# Side-chain swaps in an antibody Fv designed against a Sporomusa MarR-family regulator

The target was a MarR-family DNA-binding transcriptional regulator from Sporomusa, possibly one domain of it.

Target sequence (residues unprefixed): MEIDGLLMHQLFQTTRIISYSLNRYFSPYDLHFSEWGIIITLMEREPMTQRGLAAYLNVEPAAISKSLTRMERKGLIMREVGSDRREKRVFLTEEAKKNYQVWNNIAGEHRKAVLADLDWGKKNEIYQLLKGICQATQQCEEKKQ

Starting Fv (heavy chain H: and light chain L:, each numbered sequentially): VH: QVQLQESGPGLVAPSQSLSITCTVSGFSLTRYRVNWVRQPPGKGLEWLGMIKTEGGTLYNSALKSRLSISKDNSKSQVFLKMNSLHTDDTARYYCARMDNPKFDYWGQGTTVTVSS VL: DIVLTQSPASLSASVGETVTITCRASGNVIKLVAWYQQKQGKSPQLLVYYASDLADGVPSRFSGSGSGTQYSLKINSLQPDDFGSYYCQHHFLTFTFGGGTKLEIK

Backbone model:
């Protein structure tokens, strides 16, 4: 396998392994990795529509819908009809906000474990390279328009 | 108001199975996790396991092979089953609500004696 | 699995004294530590969670502290009602209790 193929394979594998590992950290707290991504986003950007969440997180609409339904049943989010009444807007509940510090500390400990062997310079280099790949991909999609 | 109440068999023979029911009120099992804890006479507290809001379980690794926790959300009941009892399983058994990150409400407990 | 070592196992003190109970974890528990009081014949009652946050209705003479692997419960100006057993518990990935500390009146 050539280096481009090896690199892309490793990138997808790394993402899947990290997500699975974080999910195991959250499991005792009745939280899923996908729900955590939604919680972080709403802490900063609530309210958001379901479509807005899917777009922001780069996640399929069906996966977001399933996560939001589960989170609503668990009392983590609530939905409210906006003034235009076209789409419901999603908010975190007070219970979710109360628990945020615990979940954020768990996620922080997981990041420390996953990134332990990288100094700041390596982290920043990887971050910039990944941003560049994202931008190049987006440019490819825009040219098709 | 939040309440939990354990109901168990009292006396059970060795090698038999233990079944205890925790009946809850004042909160929904779809919103809160419930834990089981036991305390042998004159000894400390031992966490047994937890049932999560979606029905998944987590167990004390030393007891995992003998434990089963389940619930019925509509009846507001959580069930503990322990197989292959030994006299060392004699204890007071508690259920407790978890309001992350704390066990904020406890039942009064039920005593189970394992004796031939 | 993370083990909690609680010390001392027993402690005698007089009303009005200040006591400290310690809880050492075999690994980092990231402040996910709770403290309970248990009076003889009663269910445990939560005192402290998240290492230092007081539960509702708990007097301010109780305080928790710590980080990483080292945690403490401090009781200022002991009252007669404070005598009993005390347990620490961590909530990091599992929910293990310490061995307990029996606090007796001198």
């Amino acid at each position: 396998m050539e280096i481009d193929g090896l690199l892309m394979h490793q990138l997808f594998q790394t993402t899947r392994i990290i997500s699975y590992s974080l999910n195991r950290y959250f499991s005792p707290y009745d939280l899923h990795f996908s729900e955590w991504g939604i919680i972080i986003t709403l802490m900063e950007r609530e309210p958001m529509t379901q479509r807005g969440l899917a777009a922001y997180l780069n996640v399929e609409p069906a996966a977001i819908s399933k996560s939001l339904t589960r989170m609503e049943r668990k009392g983590l989010i609530m939905r409210e009809v906006g003034s235009d009444r076209r789409e419901k807007r999603v908010f975190l509940t007070e219970e979710a906000k109360k628990n945020y510090q615990v979940w954020n500390n768990i996620a922080g400990e997981h990041r420390k474990a996953v990134l332990a062997d990288l100094d700041w310079g390596k982290k920043n280099e990887i971050y910039q390279l990944l941003k560049g790949i994202c931008q190049a991909t987006q440019q490819c999609e825009e040219k098709k328009q | 108001q939040v309440q939990l109440q354990e109901s168990g068999p009292g006396l059970v023979a060795p090698s038999q199975s233990l079944s205890i029911t925790c009946t809850v009120s004042g909160f929904s099992l779809t919103r809160y996790r419930v834990n089981w804890v036991r305390q042998p006479p004159g000894k400390g507290l031992e966490w047994l396991g937890m049932i999560k809001t979606e029905g998944g379980t987590l167990y004390n690794s030393a007891l995992k092979s003998r434990l089963s926790i389940s619930k019925d959300n509509s009846k507001s009941q959580v069930f503990l089953k322990m197989n292959s009892l030994h006299t060392d399983d004699t204890a007071r058994y508690y259920c407790a609500r978890m309001d992350n990150p704390k066990f904020d409400y406890w039942g009064q407990g039920t005593t189970v004696t394992v004796s031939s | 699995d993370i083990v909690l070592t609680q010390s001392p196992a027993s402690l005698s003190a007089s009303v009005g004294e200040t006591v400290t109970i310690t809880c050492r974890a075999s690994g980092n528990v990231i402040k996910l530590v709770a403290w309970y009081q248990q009076k003889q014949g009663k269910s445990p009652q939560l005192l402290v969670y998240y290492a230092s946050d007081l539960a509702d209705g708990v007097p301010s003479r109780f305080s928790g502290s710590g980080s990483g692997t080292q945690y403490s419960l401090k009781i200022n100006s002991l009252q007669p009602d404070d005598f009993g057993s005390y347990y620490c518990q961590h909530h990091f990935l599992t929910f293990t209790f310490g061995g307990g500390t029996k606090l007796e009146i001198k």

All structures and effects on binding were computed from predicted complexes, not measured.

## Variant 1

L:Leu32→Pro + L:Tyr50→Trp came out behind the starting design in the prediction. L:Leu32 had rested against Val102, while L:Tyr50 had contacted Gln101 and hydrogen-bonded to Asn105. The variant could not be placed reliably, so its contacts were unknown. Proline may have distorted its loop, and tryptophan lacks the tyrosine hydroxyl.

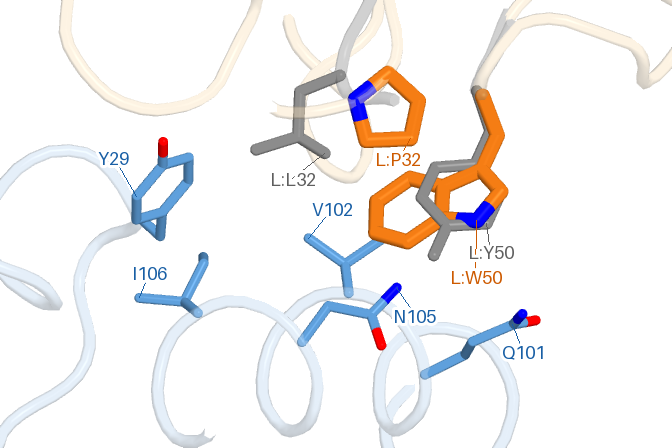
L:Leu32→Pro + L:Tyr50→Trp overlaid on the starting pose near Tyr29, Gln101, Val102 and Asn105, with old side chains gray, new ones orange and target residues blue. In every panel, a dashed line is a polar contact in that particular model; the text follows the consensus of the predictions, so the two can differ.

## Variant 2

With H:Lys52→Arg + H:Thr53→Val, predicted affinity decreased. In the parent sequence (the best design so far), H:Lys52 hydrogen-bonded to Ser27 and H:Thr53 to Asp30. No dependable binding geometry emerged for the variant. Valine matches threonine in shape but offers no hydroxyl to a carboxylate, and the larger arginine head may have fitted poorly beside Ser27.

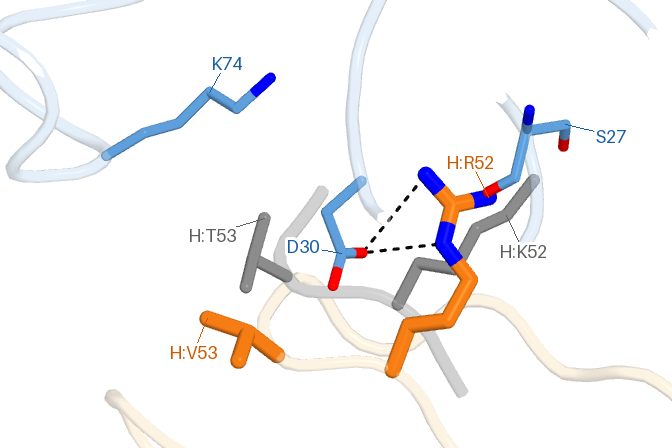
H:Lys52→Arg + H:Thr53→Val beside Ser27, Asp30 and Lys74.

## Variant 3

L:Leu32→Lys + L:Tyr50→Arg weakened the modelled interaction and left the Fv's placement uncertain. The swaps put flexible cations where leucine and tyrosine had met Gln101, Val102 and Asn105. Burying charge against this uncharged stretch of helix was plausibly costly.

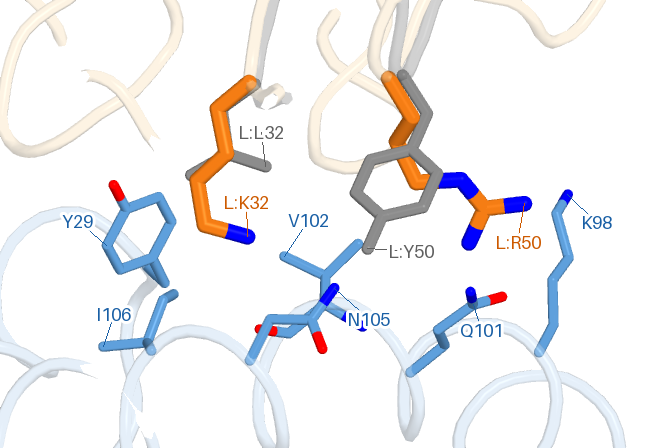
L:Leu32→Lys + L:Tyr50→Arg overlaid on the parent pose near Lys98, Gln101, Val102 and Asn105.

## Variant 4

Predicted affinity decreased for H:Arg33→Trp + H:Lys52→Tyr + H:Asp99→Tyr + L:Leu32→Val. The original heavy-chain residues had supplied hydrogen bonds to the Pro28 backbone and Ser27, and a salt bridge to Lys98. Bulky aromatics may have disrupted these, and valine may have fallen short of Val102, but the complex was too uncertain to tell.

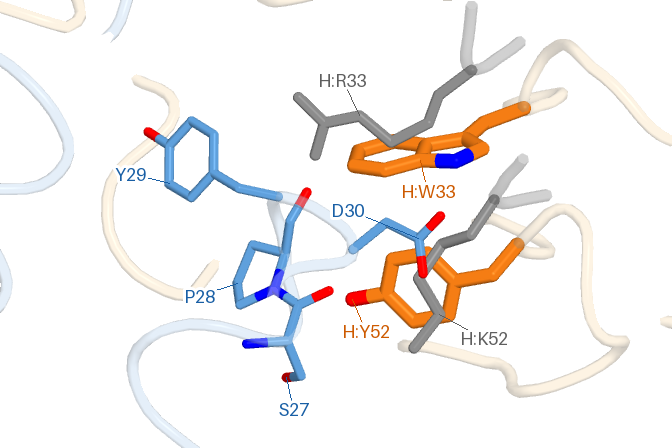
H:Arg33→Trp + H:Lys52→Tyr beside Ser27, Pro28, Tyr29 and Asp30.

## Variant 5

H:Arg33→Lys + L:Ile30→Thr came out ahead in the prediction, and both swaps were carried forward. H:Lys33 only grazed Pro28 and Asp30, giving up arginine's hydrogen bond to the Pro28 backbone. L:Thr30 stayed against Asn105 and Glu109, lost Ile106, and gained a hydrogen bond from its backbone to Asn105. Elsewhere, some heavy-chain packing disappeared and H:Glu54 approached the like-charged Asp30, so the contacts did not readily explain the gain.

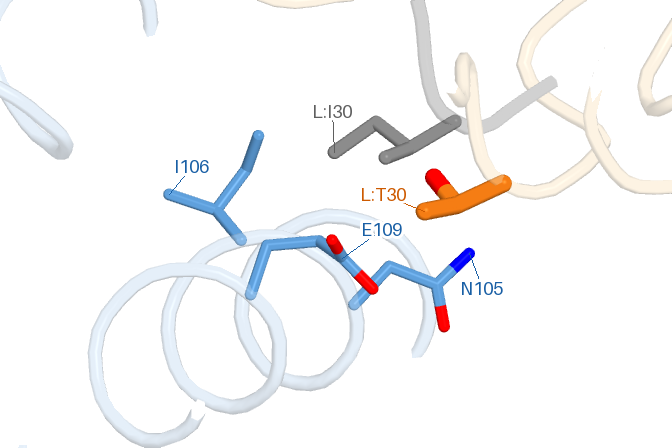
L:Ile30→Thr beside Asn105, Ile106 and Glu109.

## Variant 6

H:Arg31→Thr + H:Pro101→Lys + L:Leu32→Tyr + L:Leu93→Val made the modelled interaction far weaker, with no trustworthy placement. H:Arg31 had been marginal, but H:Pro101 had lain against Val102, L:Leu32 against Val102 and Ile106, and L:Leu93 against Tyr25. Changing charge and size across these nonpolar contacts probably spoiled their fit, although no single swap could be blamed.

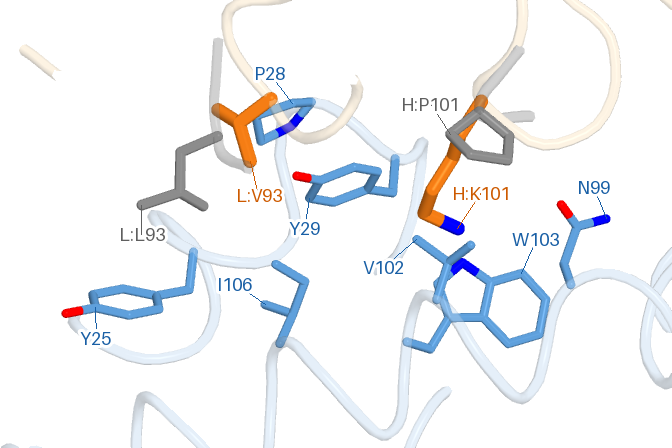
H:Pro101→Lys + L:Leu93→Val overlaid on the parent pose near Tyr25, Tyr29, Val102 and Ile106.

## Variant 7

With H:Asn100→Leu + L:His91→Ser, predicted affinity increased, and this variant became the parent sequence. H:Leu100 gave up a hydrogen bond to Asn99 but extended its packing from that residue to Tyr29 and Val102. L:Ser91 retained the backbone hydrogen bond to Tyr29, and H:Lys33 now touched that tyrosine too. The two swaps together may have let the Fv enclose Tyr29 more closely.

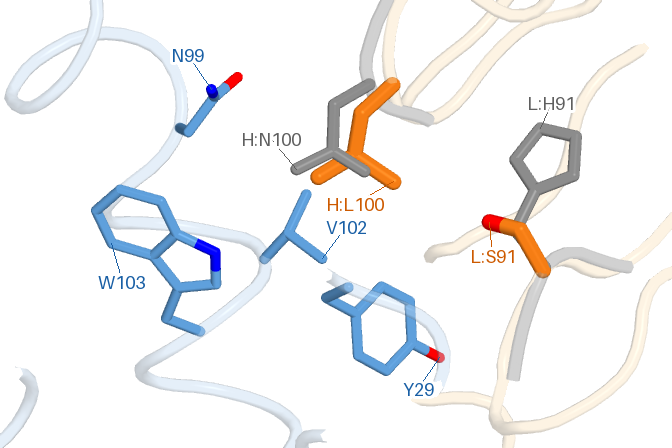
H:Asn100→Leu + L:His91→Ser beside Tyr29, Asn99, Val102 and Trp103.

## Variant 8

H:Met98→Phe + H:Leu100→Asn + L:Thr30→Ile + L:Asp53→Asn strengthened the modelled interaction, and all four swaps entered the parent sequence. H:Phe98 reached Tyr29, whereas methionine had made no consistent contact. The restored H:Asn100 recovered its hydrogen bond to Asn99 while still touching Tyr29, and the restored L:Ile30 regained Ile106 while keeping the backbone bond to Asn105. Neither L:Asp53 nor L:Asn53 steadily engaged the target. Elsewhere, H:Arg31 gained a hydrogen bond to the Arg73 backbone. Aromatic packing against Tyr29 was a plausible contributor, but its effect was not isolated.

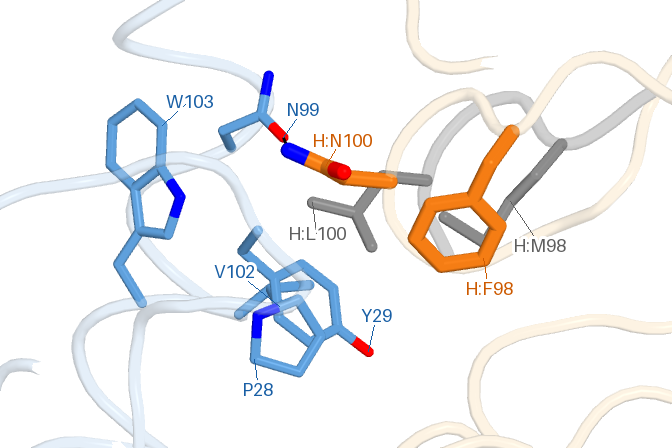
H:Met98→Phe + H:Leu100→Asn beside Pro28, Tyr29, Asn99 and Val102.

## Variant 9

H:Thr30→Tyr + H:Phe98→Asn + H:Asn100→Val + L:Tyr50→Leu came out behind in the prediction. H:Tyr30 settled against Arg73, but H:Asn98 lost Tyr29. H:Val100 and L:Leu50 kept some packing, yet their nonpolar side chains could not hydrogen-bond to Asn99 and Asn105. These losses apparently outweighed the added contact.

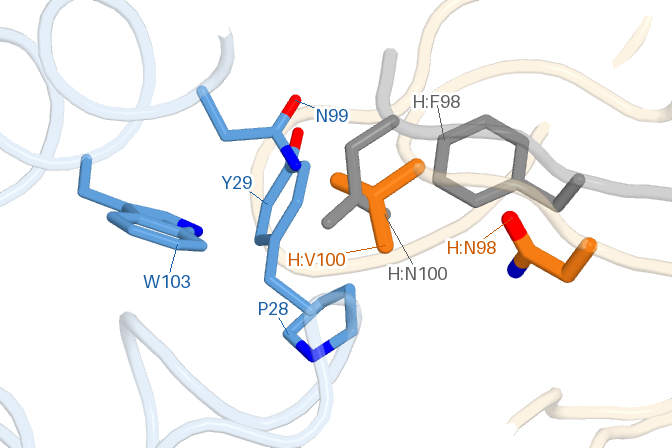
H:Phe98→Asn + H:Asn100→Val beside Pro28, Tyr29, Asn99 and Trp103.

## Variant 10

For H:Asn100→Gly + L:Leu32→Arg, predicted affinity decreased sharply, and the binding geometry was unresolved. Both parent residues had bordered Tyr29, with H:Asn100 also bonding to Asn99 and L:Leu32 touching Ile106. Glycine removed a side chain there, while arginine probably brought excess length and charge to a hydrophobic spot.

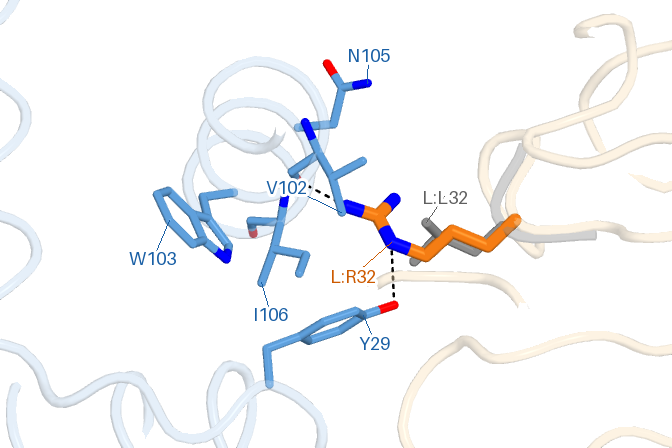
L:Leu32→Arg beside Tyr29, Val102, Asn105 and Ile106.

## Variant 11

H:Asn100→Glu + L:Ile30→Phe finished far behind in the prediction. The longer H:Glu100 stayed on Tyr29 but hydrogen-bonded to Trp103 instead of Asn99. L:Phe30 kept its backbone bond to Asn105 and its contact with Glu109, but no longer packed against Asn105 or Ile106. H:Lys33 also lost Tyr29. A partly buried carboxylate, an ill-fitting ring or both may have been responsible.

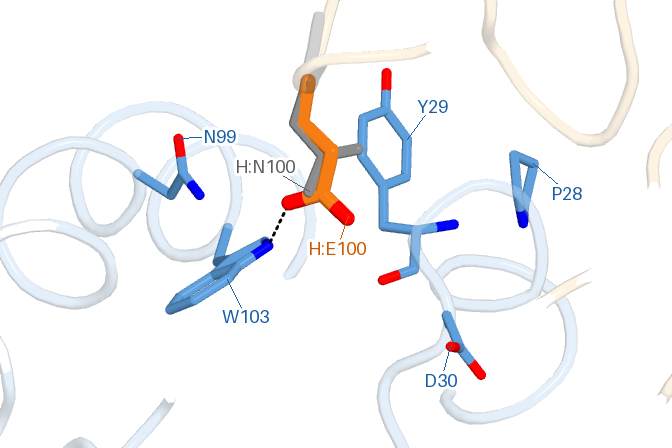
H:Asn100→Glu beside Tyr29, Asp30, Asn99 and Trp103.

## Variant 12

With H:Asn100→Met + L:Ile30→Asn, the modelled interaction became much weaker. H:Met100 spread across Tyr29, Asn99, Val102 and Trp103 without the Asn99 hydrogen bond, and L:Asn30 lost packing against Asn105 and Ile106. Although H:Lys33 gained a salt bridge to Asp30, H:Pro101 and L:Leu32 came off Tyr29, and L:Ser91 lost its side-chain bond to it. Methionine may have made its contacts at its neighbours' expense.

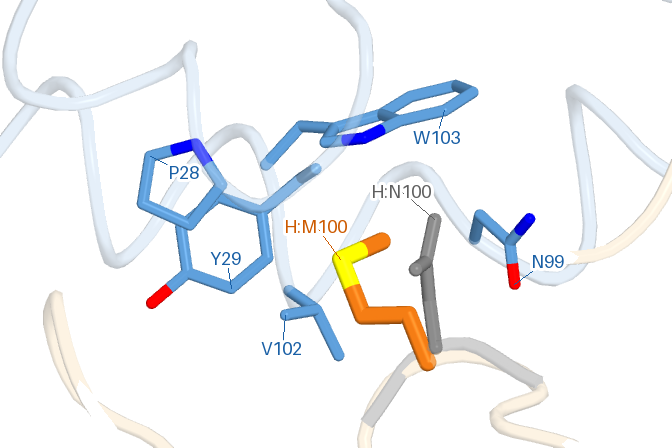
H:Asn100→Met beside Tyr29, Asn99, Val102 and Trp103.

## Variant 13

H:Asn100→Asp + L:Leu32→Val greatly decreased predicted affinity and gave no reliable complex. Aspartate resembles asparagine in shape, but would put a charge beside Tyr29 and could not donate a side-chain hydrogen bond to Asn99. The shorter valine may have failed to span Tyr29 and Ile106 as leucine had.

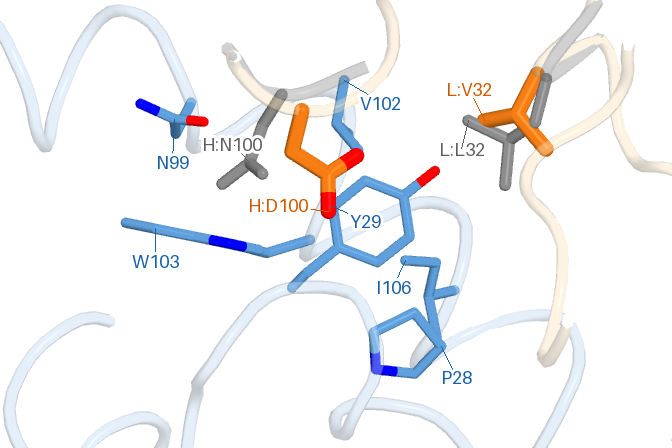
H:Asn100→Asp + L:Leu32→Val overlaid on the parent pose near Tyr29, Asn99, Val102 and Ile106.

## Variant 14

H:Lys52→Phe + H:Asp99→Pro + H:Asn100→Thr + L:Leu93→Arg came out far behind in the prediction. H:Phe52 lay against Ser27 and Pro28, and H:Thr100 against Tyr29, but the hydrogen bonds to Ser27 and Asn99 were gone. L:Arg93 kept Tyr25 and added a backbone bond to Tyr29. H:Pro99 removed a like-charge pairing with Glu95, yet may have reshaped its loop, since H:Phe98 and H:Pro101 both left Tyr29.

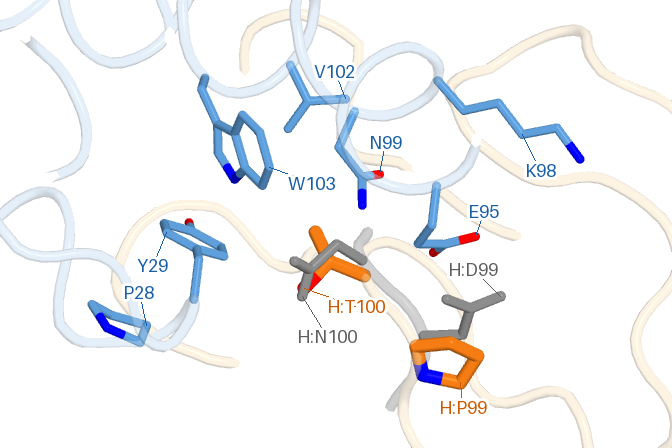
H:Asp99→Pro + H:Asn100→Thr beside Tyr29, Glu95, Lys98 and Asn99.

## Variant 15

After H:Phe98→Leu + L:Ile30→His, the modelled interaction was much weaker, and the new contacts could not be assigned. Leucine may have been a poor substitute for the ring against Tyr29. The more polar histidine may likewise have failed to reproduce isoleucine's fit along Asn105, Ile106 and Glu109.

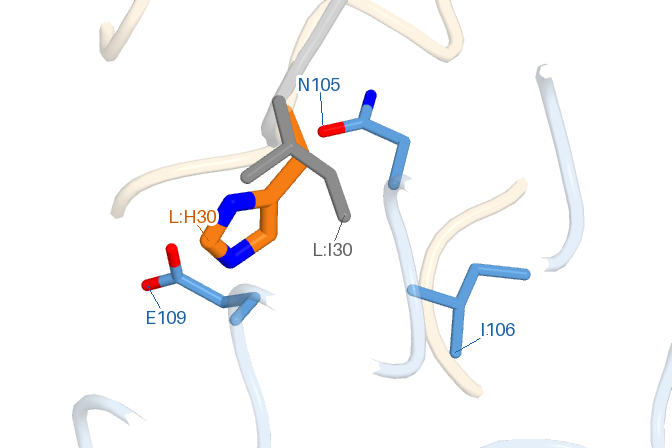
L:Ile30→His overlaid on the parent pose near Asn105, Ile106 and Glu109.

## Variant 16

With L:Tyr50→Leu + L:Phe92→Asn, predicted affinity decreased. L:Leu50 retained Gln101 but lost Val102 and the hydrogen bond to Asn105, while L:Asn92 retained Tyr25 but lost Glu109. The smaller side chains seemingly covered the helix less well, and a new salt bridge from H:Lys33 to Asp30 did not compensate.

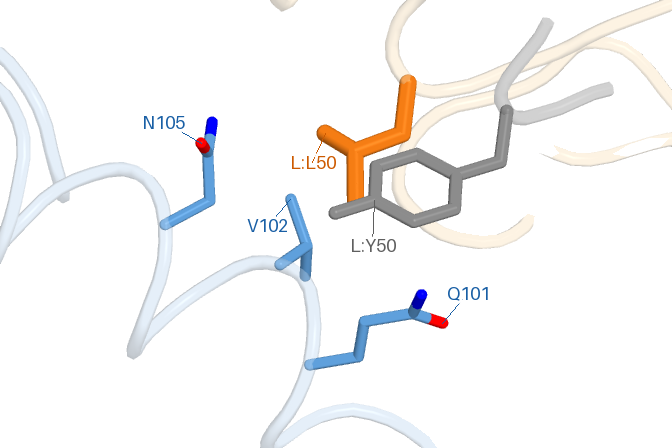
L:Tyr50→Leu beside Gln101, Val102 and Asn105.

## Final design and predicted preferences

Variant 8 was the best overall, far ahead of the start in the prediction, with an interface modelled at moderate confidence. Its net swaps were H:Arg33→Lys + H:Met98→Phe + L:Asp53→Asn + L:His91→Ser.

Final sequence: VH: QVQLQESGPGLVAPSQSLSITCTVSGFSLTRYKVNWVRQPPGKGLEWLGMIKTEGGTLYNSALKSRLSISKDNSKSQVFLKMNSLHTDDTARYYCARFDNPKFDYWGQGTTVTVSS VL: DIVLTQSPASLSASVGETVTITCRASGNVIKLVAWYQQKQGKSPQLLVYYASNLADGVPSRFSGSGSGTQYSLKINSLQPDDFGSYYCQHSFLTFTFGGGTKLEIK

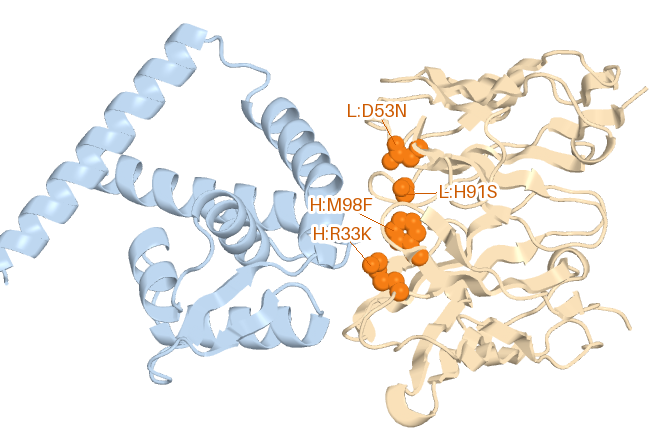
The final complex, with the target pale blue, the Fv pale orange and side chains differing from the start shown as orange spheres.

The predictions favored a close enclosure of Tyr29 by aromatic H:Phe98, nonpolar H:Pro101 and L:Leu32, the long side chain of H:Lys33, and small, hydrogen-bonding L:Ser91. Neutral H:Asn100 linked Tyr29 to Asn99, although leucine there also featured in an improvement, so that hydrogen bond did not appear indispensable. Nearby, H:Met50, H:Leu58 and L:Phe95 covered Pro28 but were never varied, and the donors H:Lys52 and H:Thr53 engaged Ser27 and Asp30.

Along the helix from Gln101 to Glu109, the models favored tyrosine at L:50, phenylalanine at L:92, and a β-branched isoleucine or threonine at L:30. They disfavored variants that replaced L:Leu32 or L:Tyr50, put charge at H:100 or H:101, removed the H:Phe98 ring, or introduced proline into these loops. Every variant combined several swaps, so each preference for a single position remained an inference.